# Reading an acid-rich, aromatic protein surface with a three-helix minibinder

How do you hold a surface that offers acids, aromatic rings and bare loop backbone all within one patch? The acids call for positive charge, the rings want broad side chains laid against them, and the loop backbone needs hydrogen-bonding partners that fit closely. A small helical binder must meet all three demands at once. The target here is a bacterial 3-keto-disaccharide hydrolase domain-containing protein, and the binder is an 87-residue minibinder. The structures and outcomes below are all computed, not measured, and real binding may differ.

Target sequence: MFNGKDLDGWQQVGPGSFVVKNGMMKTEGGMGMLWYTREKIARATIRVVFRLTARESDSGVFIRIPEKPTEPWMPINRGYEVEIGDWPDDYSCTGVLYTFTKALARPIKPVGEWNTMDITIDGPHSIVYLNGVKVTDFAEGQPVPAKPPGSHDPDRGPRPDTGFIGLQNHPGSEVYFKEVSVTPLPR

Starting minibinder: MLELLEELIERSEDRPIRRQVLEFLDYLFGRGRMASRAGLLRRFVRELLEKEPPAAFTPAERAFAEQVAEAAGDPAKVREAIRRYAQ

Folding the sequences together gives this model.
């Protein structure tokens, strides 16, 4: 998916941006979303290799996005955000489906080190390994925490089996990505 | 607070203060992240004010953004800055 040289096949939405530097993508600026335009993803493992530059670095991998995003907020509300961040909340740390699932483990490496995250989309199942350790094992229909009243937490309800994927640019945060690749699951 | 932020977002049209600052504040307040993301908020707004051309913000918008950055560690003061800007 990422070719190591430019953002060919990707589109940015929102005021923030991803820039290519030294063969990597880097987040910068305001709120943004970089989404893969060439195809929706189904029955595949997405590998994301990323590095945090600070304790408070924040980003995410969006999956199961139902339609082409035109602004950065819809993927949060109507897809799943696979969290990137070293936060103490078990529902908002690296590898969880943000606000939907509780982390099974916290195998994130120290700031400055590369992490490998493998996100498997298989029909109703979303499975996340971080550095070889399972963090998320979720199937559509499993109970999730209710959306807190009056909050801007993501909308509850099922996401599609086939959807677009993307990366979050969080304001004030710097995250490097050196690999975003897709491997189809065997039939 | 969220009702006030929504009102400000609507009346700000597609201006940079809406897209860069107000929508981010709405996200942070609406998800209870003001305290945890205080450092990110401060850094982002300060960078925004340095990098954007002076004409990107009206004097009132710039004053508001500066107050937000200064108050970022204190959600009550950020709420006060928002209320003052809404007047």
């Amino acid at each position: 998916m990422f070719n190591g040289k430019d953002l060919d096949g990707w589109q940015q939405v929102g005021p923030g941006s991803f820039v290519v530097k030294n063969g990597m993508m880097k987040t910068e600026g305001g709120m943004g979303m970089l989404w893969y335009t060439r195809e929706k993803i189904a029955r595949a493992t997405i590998r994301v290799v990323f590095r945090l530059t600070a304790r408070e670095s924040d980003s995410g991998v969006f999956i199961r996005i139902p339609e082409k995003p035109t602004e950065p907020w819809m993927p949060i509300n109507r897809g799943y955000e696979v969290e990137i961040g070293d936060w103490p909340d078990d529902y908002s740390c690296t590898g969880v489906l943000y606000t939907f699932t509780k982390a099974l483990a916290r195998p994130i490496k120290p700031v400055g080190e590369w992490n490998t995250m493998d996100i498997t989309i298989d029909g109703p199942h979303s499975i996340v390994y971080l550095n070889g350790v399972k963090v998320t094992d979720f199937a559509e229909g499993q109970p999730v925490p209710a959306k807190p009243p009056g909050s801007h937490d993501p909308d509850r309800g099922p996401r599609p089996d086939t959807g677009f994927i993307g990366l979050q640019n969080h304001p004030g945060s710097e995250v490097y990505f050196k690999e975003v690749s897709v491997t189809p699951l065997p039939r | 607070m969220l009702e006030l932020l929504e009102e400000l977002i609507e009346r700000s049209e597609d201006r940079p203060i809406r897209r860069q600052v107000l929508e981010f504040l709405d996200y942070l307040f609406g998800r209870g992240r003001m305290a945890s993301r205080a450092g990110l908020l401060r850094r982002f707004v300060r960078e925004l004010l340095e990098k954007e051309p002076p004409a990107a913000f009206t004097p009132a918008e710039r004053a508001f953004a500066e107050q937000v950055a200064e108050a970022a560690g204190d959600p009550a003061k950020v709420r006060e800055a928002i209320r003052r800007y809404a007047q």

On the target, the acids are Glu56, Asp58 and Glu83, the main rings are Trp73, Trp87 and Tyr98, and the loops include Gly29-Gly30, His152 and His170-Ser173. In the starting model, binder helix 2 lies near Trp73, His152 and His170. The loop after it places Arg33 and Arg37 by Asp58, and helix 3 covers Glu56 and the glycine-containing loops. Each variant below is compared with the parent sequence, meaning the best design so far.

## 1. Arg19Lys and Tyr27Glu

This variant carries two substitutions in binder helix 2, Arg19Lys and Tyr27Glu. It is predicted to diminish binding strongly, so the parent sequence stays. Arg19 only grazes target Pro15, while Tyr27 lies against target Trp73. With both changes, the model no longer places either residue confidently. Replacing an aromatic ring with a charged chain beside Trp73 is a plausible cause, but the pair was not separated.

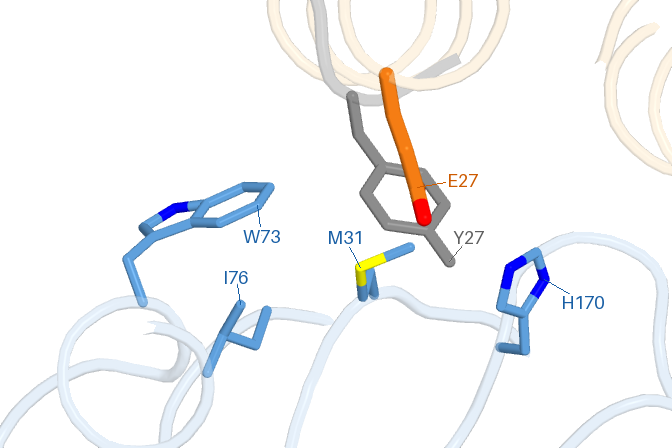
Close-up of Tyr27Glu, with the old side chain gray, the new one orange and target residues Met31, Trp73, Ile76 and His170 blue. In every panel, a dashed line is a polar contact in that particular model; the text follows the consensus of the predictions, so the two can differ.

## 2. Glu6Gln and Arg37His

Here Glu6Gln in helix 1 joins Arg37His in the loop between helices 2 and 3. The variant is inferior by the score, and the parent sequence is kept. Residue 6 makes only slight contact with target His152 before and after. Arg37 forms a salt bridge with target Asp58 and packs on Trp87; His37 keeps the packing but has only a hydrogen bond to Asp58. Weaker charge pairing probably matters, even though binder Arg33 picks up a salt bridge with target Glu83.

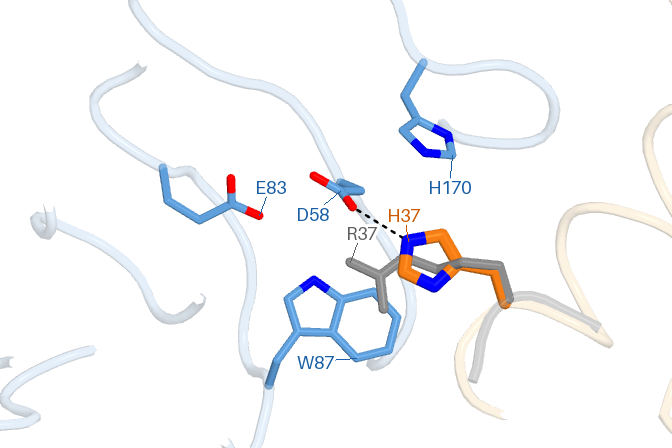
Close-up of Arg37His, with target residues Asp58, Glu83, Trp87 and His170.

## 3. Asp26His

The single substitution Asp26His, in helix 2, leaves predicted binding about the same, and the parent sequence does not change. Asp26 hydrogen-bonds to target His152, whereas His26 merely grazes that residue. The lost hydrogen bond seems to carry little weight in the prediction.

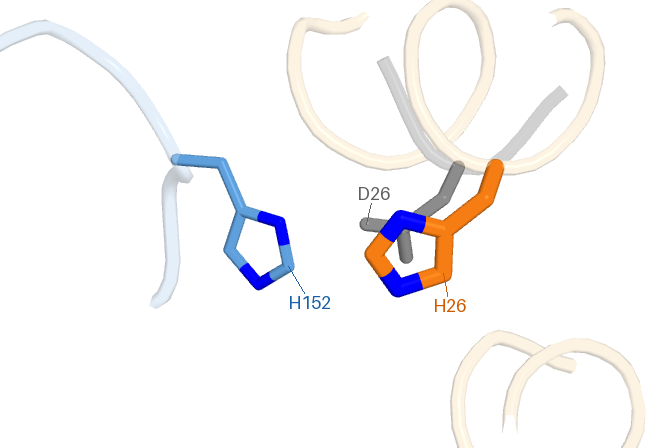
Close-up of Asp26His beside target residue His152.

## 4. Glu23Met and Arg37Leu

Glu23Met in helix 2 is combined with Arg37Leu in the loop. The result is a much poorer predicted binder, and the parent sequence stands. Glu23 hydrogen-bonds to and packs on target Trp73, while Arg37 pairs with target Asp58 and lies on Trp87. Neither replacement is placed confidently. Both new side chains are uncharged and cannot restore the lost polar contacts, a likely factor, though this pair does not show which change costs more.

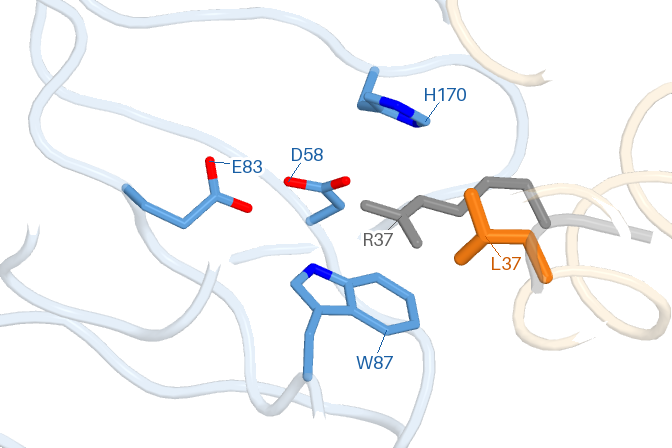
Close-up of Arg37Leu, with target residues Asp58, Glu83, Trp87 and His170.

## 5. Leu40Ala

Leu40Ala trims one side chain in helix 3. It is predicted to diminish binding by a large margin and is not carried forward. Leu40 covers target Glu56, Gly172 and Ser173; Ala40 reaches only Gly172. Contacts elsewhere shift too: binder Tyr27 no longer packs on target Trp73, and the backbone hydrogen bond between binder Gly30 and target His152 disappears. The smaller side chain probably fills too little of the space against the loop.

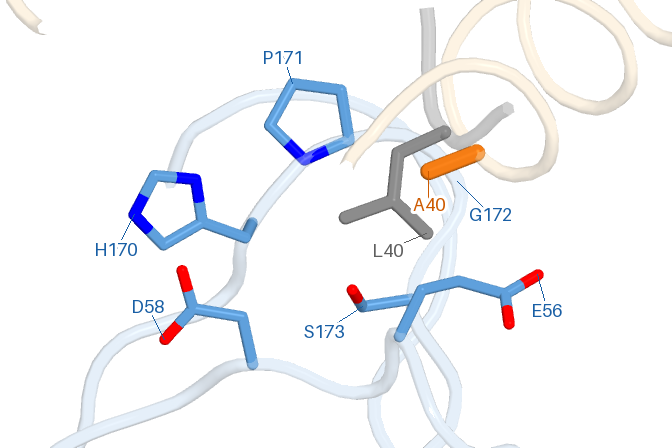
Close-up of Leu40Ala, with target residues Glu56, Asp58, His170, Pro171, Gly172 and Ser173.

## 6. Tyr27Lys

Position 27 is now changed alone, by Tyr27Lys. By the score this variant is far inferior, and the parent sequence remains. The packing of Tyr27 on target Trp73 has no confident replacement. Since Lys and the earlier Glu carry opposite charges, the loss they share, that of the aromatic ring, is the simpler inference.

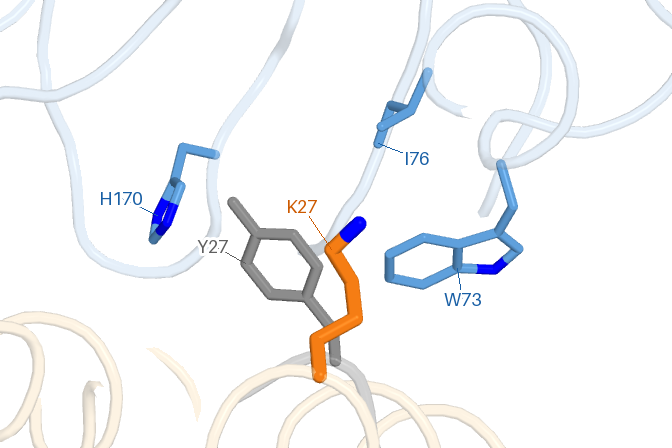
Close-up of Tyr27Lys, the variant laid onto the earlier design's pose, with target residues Trp73, Ile76 and His170.

## 7. Gly39Val and Leu40Asn

Two neighbours in helix 3 change together: Gly39Val and Leu40Asn. The variant is predicted to boost binding and becomes the new parent sequence. Gly39 has no steady target contact, but Val39 packs on target Glu56. Asn40 gives up the contact with Ser173, and its side chain hydrogen-bonds to the backbone of target Glu56 and Gly172 while packing on His170 and Gly172. Added surface at 39 and new polar contacts at 40 could each help; the pair leaves the credit open.

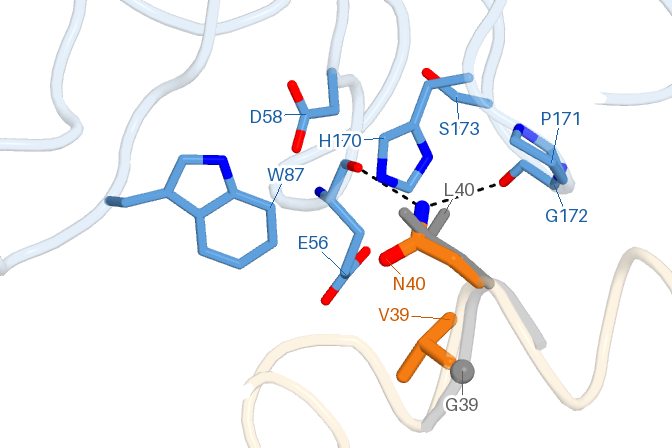
Close-up of Gly39Val and Leu40Asn, with target residues Glu56, Asp58, Trp87, His170, Pro171, Gly172 and Ser173.

## 8. Arg37Leu

Arg37Leu returns, this time alone. It is a poorer predicted binder, so the parent sequence is retained. Leu37 still packs on target Trp87 and adds His170, but the salt bridge to target Asp58 is gone. Extra nonpolar contact apparently does not repay the lost charge pairing. The drop is smaller than when Glu23Met came along, which hints that position 23 mattered there, although the parent sequence has changed since.

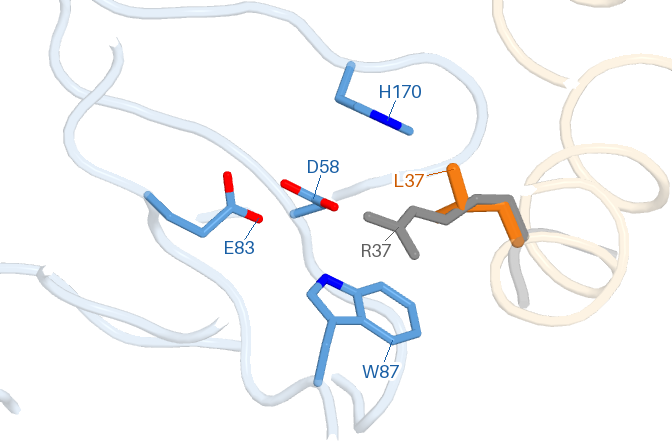
Close-up of Arg37Leu in the current parent, with target residues Asp58, Glu83, Trp87 and His170.

## 9. Asp26Leu

In helix 2, Asp26Leu makes a better predicted binder, and it is carried forward. Asp26 hydrogen-bonds to target His152; Leu26 packs on that same residue, and binder Leu2 in helix 1 now does so as well. A likely reason is that nonpolar surface covers the histidine more fully than a lone polar contact, and more than the grazing His26 managed.

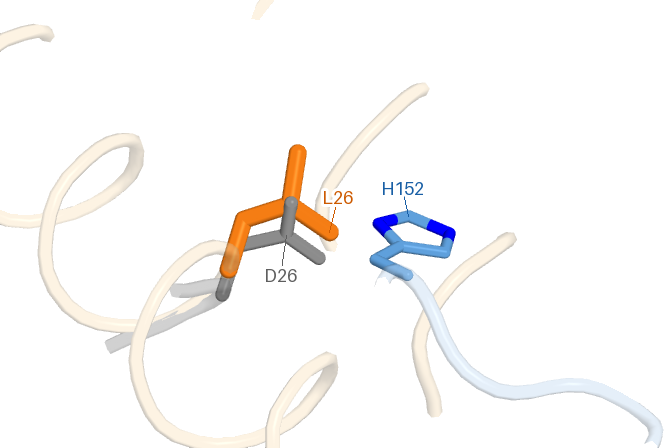
Close-up of Asp26Leu beside target residue His152.

## 10. Glu23Arg

Glu23Arg reverses a charge in helix 2. The prediction falls sharply, and the parent sequence is unchanged. Glu23 packs on target Trp73, and Arg23 has no confident placement there. The longer, positively charged side chain may simply not suit this spot, but the contacts do not say whether size or charge is to blame.

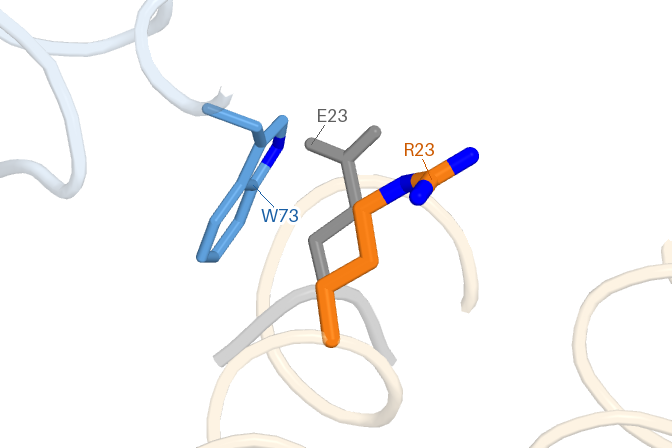
Close-up of Glu23Arg beside target residue Trp73.

## 11. Val39Arg and Phe44Asn

Both substitutions, Val39Arg and Phe44Asn, fall in helix 3. Together they are predicted to diminish binding greatly, and the parent sequence is kept. Val39 packs on target Glu56, while Phe44 covers Gly29, Gly30 and Pro171. Neither new residue is placed with confidence. Asn44 is smaller and polar, so lost nonpolar cover over the glycines and proline is a reasonable suspect, but the share due to Arg39 is unknown.

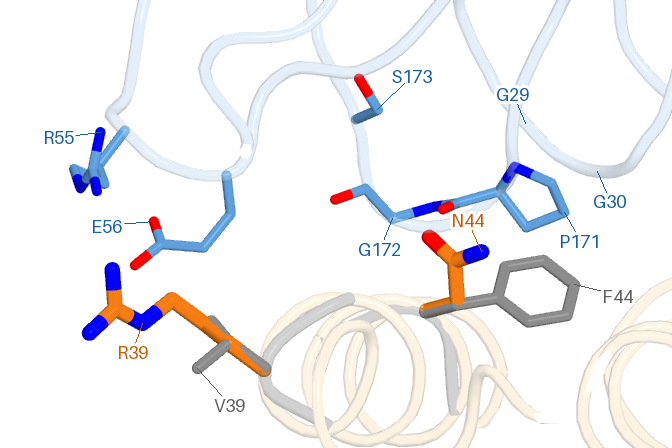
Close-up of Val39Arg and Phe44Asn, the variant laid onto the earlier design's pose, with target residues Gly29, Gly30, Arg55, Glu56, Pro171, Gly172 and Ser173.

## 12. Glu6Gly and Tyr27Val

Glu6Gly in helix 1 is paired with Tyr27Val in helix 2. The variant is far inferior by the score and is not adopted. In the current parent sequence, Tyr27 packs on target Met31, Trp73 and Ile76; Glu6 only grazes His152. Both replacements lack a confident placement. Val is nonpolar but small and has no ring, so the result fits a need for Tyr's broad aromatic surface, with some doubt because Gly6 came too.

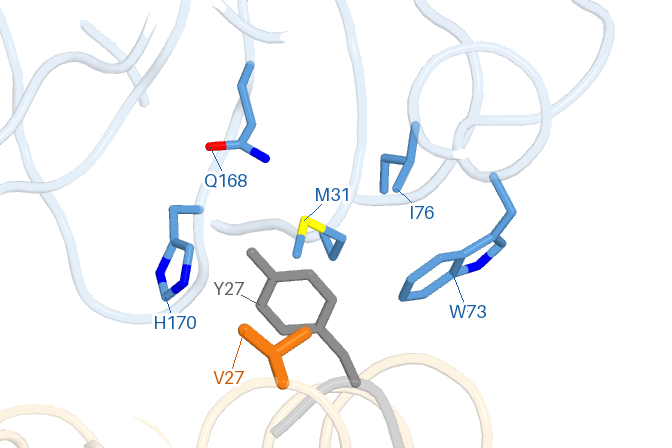
Close-up of Tyr27Val, with target residues Met31, Trp73, Ile76, Gln168 and His170.

## 13. Glu6Gln and Arg37His

The pair Glu6Gln and Arg37His is tried again in the improved parent sequence. Once more it is a poorer predicted binder, and nothing is carried forward. Arg37 now has salt bridges to both target Asp58 and Glu83; His37 keeps a hydrogen bond to Asp58 and the packing on Trp87. Gln6 contacts His152 as slightly as Glu6 did. Reduced charge pairing at 37 is again the likeliest reason.

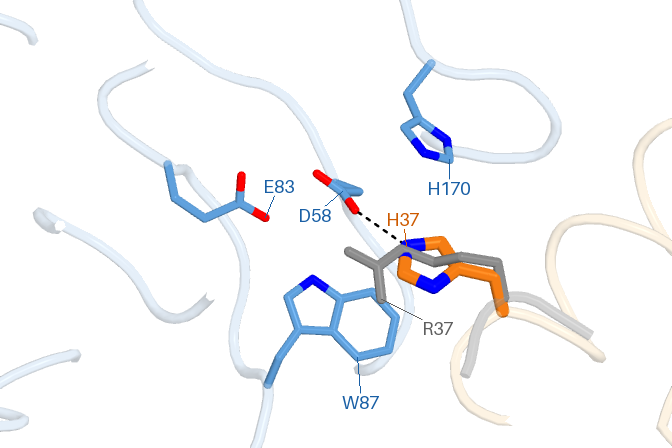
Close-up of Arg37His in the improved parent, with target residues Asp58, Glu83, Trp87 and His170.

## 14. Asn40Leu

Asn40Leu restores the original helix 3 residue while Val39 stays. Predicted binding is about equal, and the parent sequence keeps Asn40. The side-chain hydrogen bonds to the backbone of target Glu56 and Gly172 give way to packing on Glu56, Gly172 and Ser173. The two kinds of contact seem to balance. That makes Val39 the likelier source of the earlier gain, though the background differs.

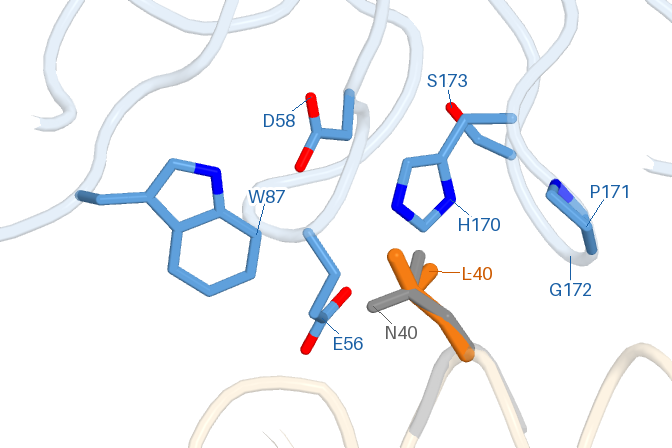
Close-up of Asn40Leu, with target residues Glu56, Asp58, Trp87, His170, Pro171, Gly172 and Ser173.

## 15. Arg31His

Near the end of helix 2, Arg31His is predicted to boost binding and enters the parent sequence. Arg31 hydrogen-bonds to target Asn77 and, through its side chain, to the backbone of His152, on which it also packs. His31 keeps both His152 contacts, drops Asn77, and gains packing and a hydrogen bond with Tyr98. A compact aromatic ring probably suits the space between these two target rings. Binder Arg33 exchanges its hydrogen bond to Tyr98 for one to Ser92.

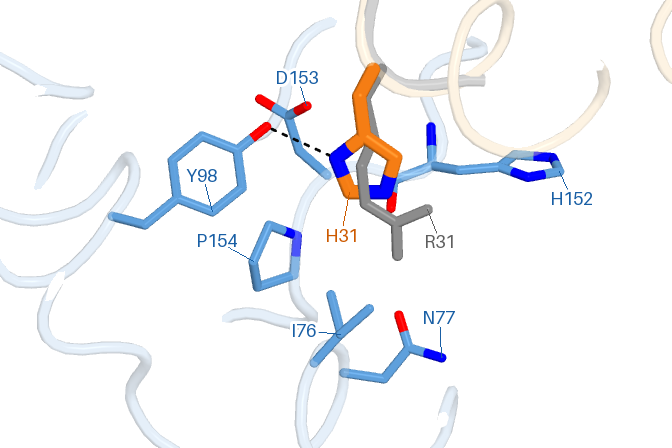
Close-up of Arg31His, with target residues Ile76, Asn77, Tyr98, His152, Asp153 and Pro154.

## 16. Gly30His and Arg33Gln

Gly30His at the end of helix 2 is combined with Arg33Gln in the loop. The variant is a much poorer predicted binder, and the parent sequence stays. Gly30 shares a backbone-to-backbone hydrogen bond with target His152, and Arg33 forms salt bridges with Asp58 and Glu83. Neither new residue is confidently placed. Added bulk at 30 and lost positive charge at 33 are both plausible causes, and the pair cannot rank them.

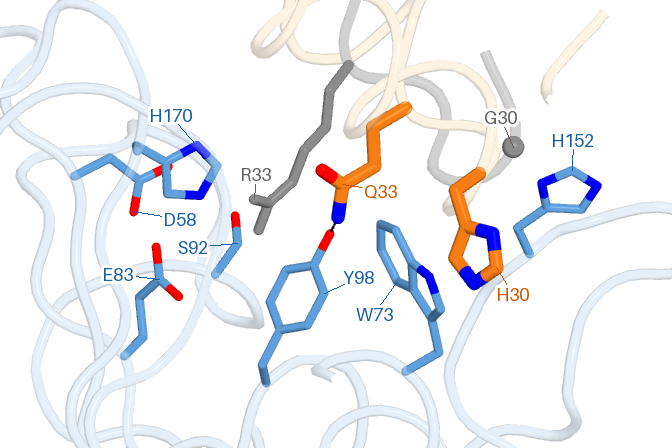
Close-up of Gly30His and Arg33Gln, with target residues Asp58, Trp73, Glu83, Ser92, Tyr98, His152 and His170.

## The overall best

The best design is the parent sequence as it stands after Arg31His. It combines Gly39Val, Leu40Asn, Asp26Leu and Arg31His, and is predicted to bind far better than the starting minibinder.

Final sequence: MLELLEELIERSEDRPIRRQVLEFLLYLFGHGRMASRAVNLRRFVRELLEKEPPAAFTPAERAFAEQVAEAAGDPAKVREAIRRYAQ

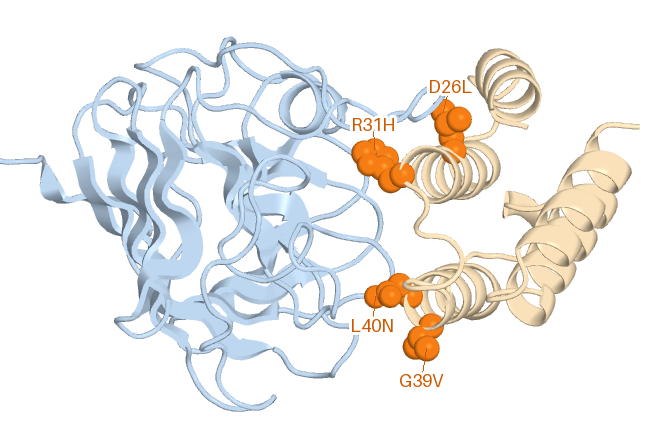
The whole final complex, with the target pale blue, the binder pale orange and the side chains that differ from the start shown as orange spheres.

## What this target wants from a binder

The predictions favor a broad aromatic side chain at binder position 27, against target Met31, Trp73 and Ile76. Glu, Lys and Val all fare much worse there, though only Lys was tested alone. Keeping Glu23 beside Trp73 is also favored: Arg alone is strongly unfavorable, and Met fails in a pair.

Toward target Asp58 and Glu83, position 37 wants the positive charge of Arg. Leu alone is worse, and His is worse twice, each time with Glu6Gln. Arg33 probably plays a similar part, but its only test also changed Gly30. That glycine is best left alone until the two are separated.

Around target His152, the favored choices are nonpolar Leu at 26 and a compact aromatic His at 31, which also reaches Tyr98. On helix 3, Val39 against Glu56 looks helpful, position 40 accepts Asn or Leu but not the small Ala, and Phe44 should probably keep covering Gly29, Gly30 and Pro171. In short, the predictions advise against removing charge that faces the acids, shrinking side chains that cover the loops, or replacing the aromatic ring near Trp73.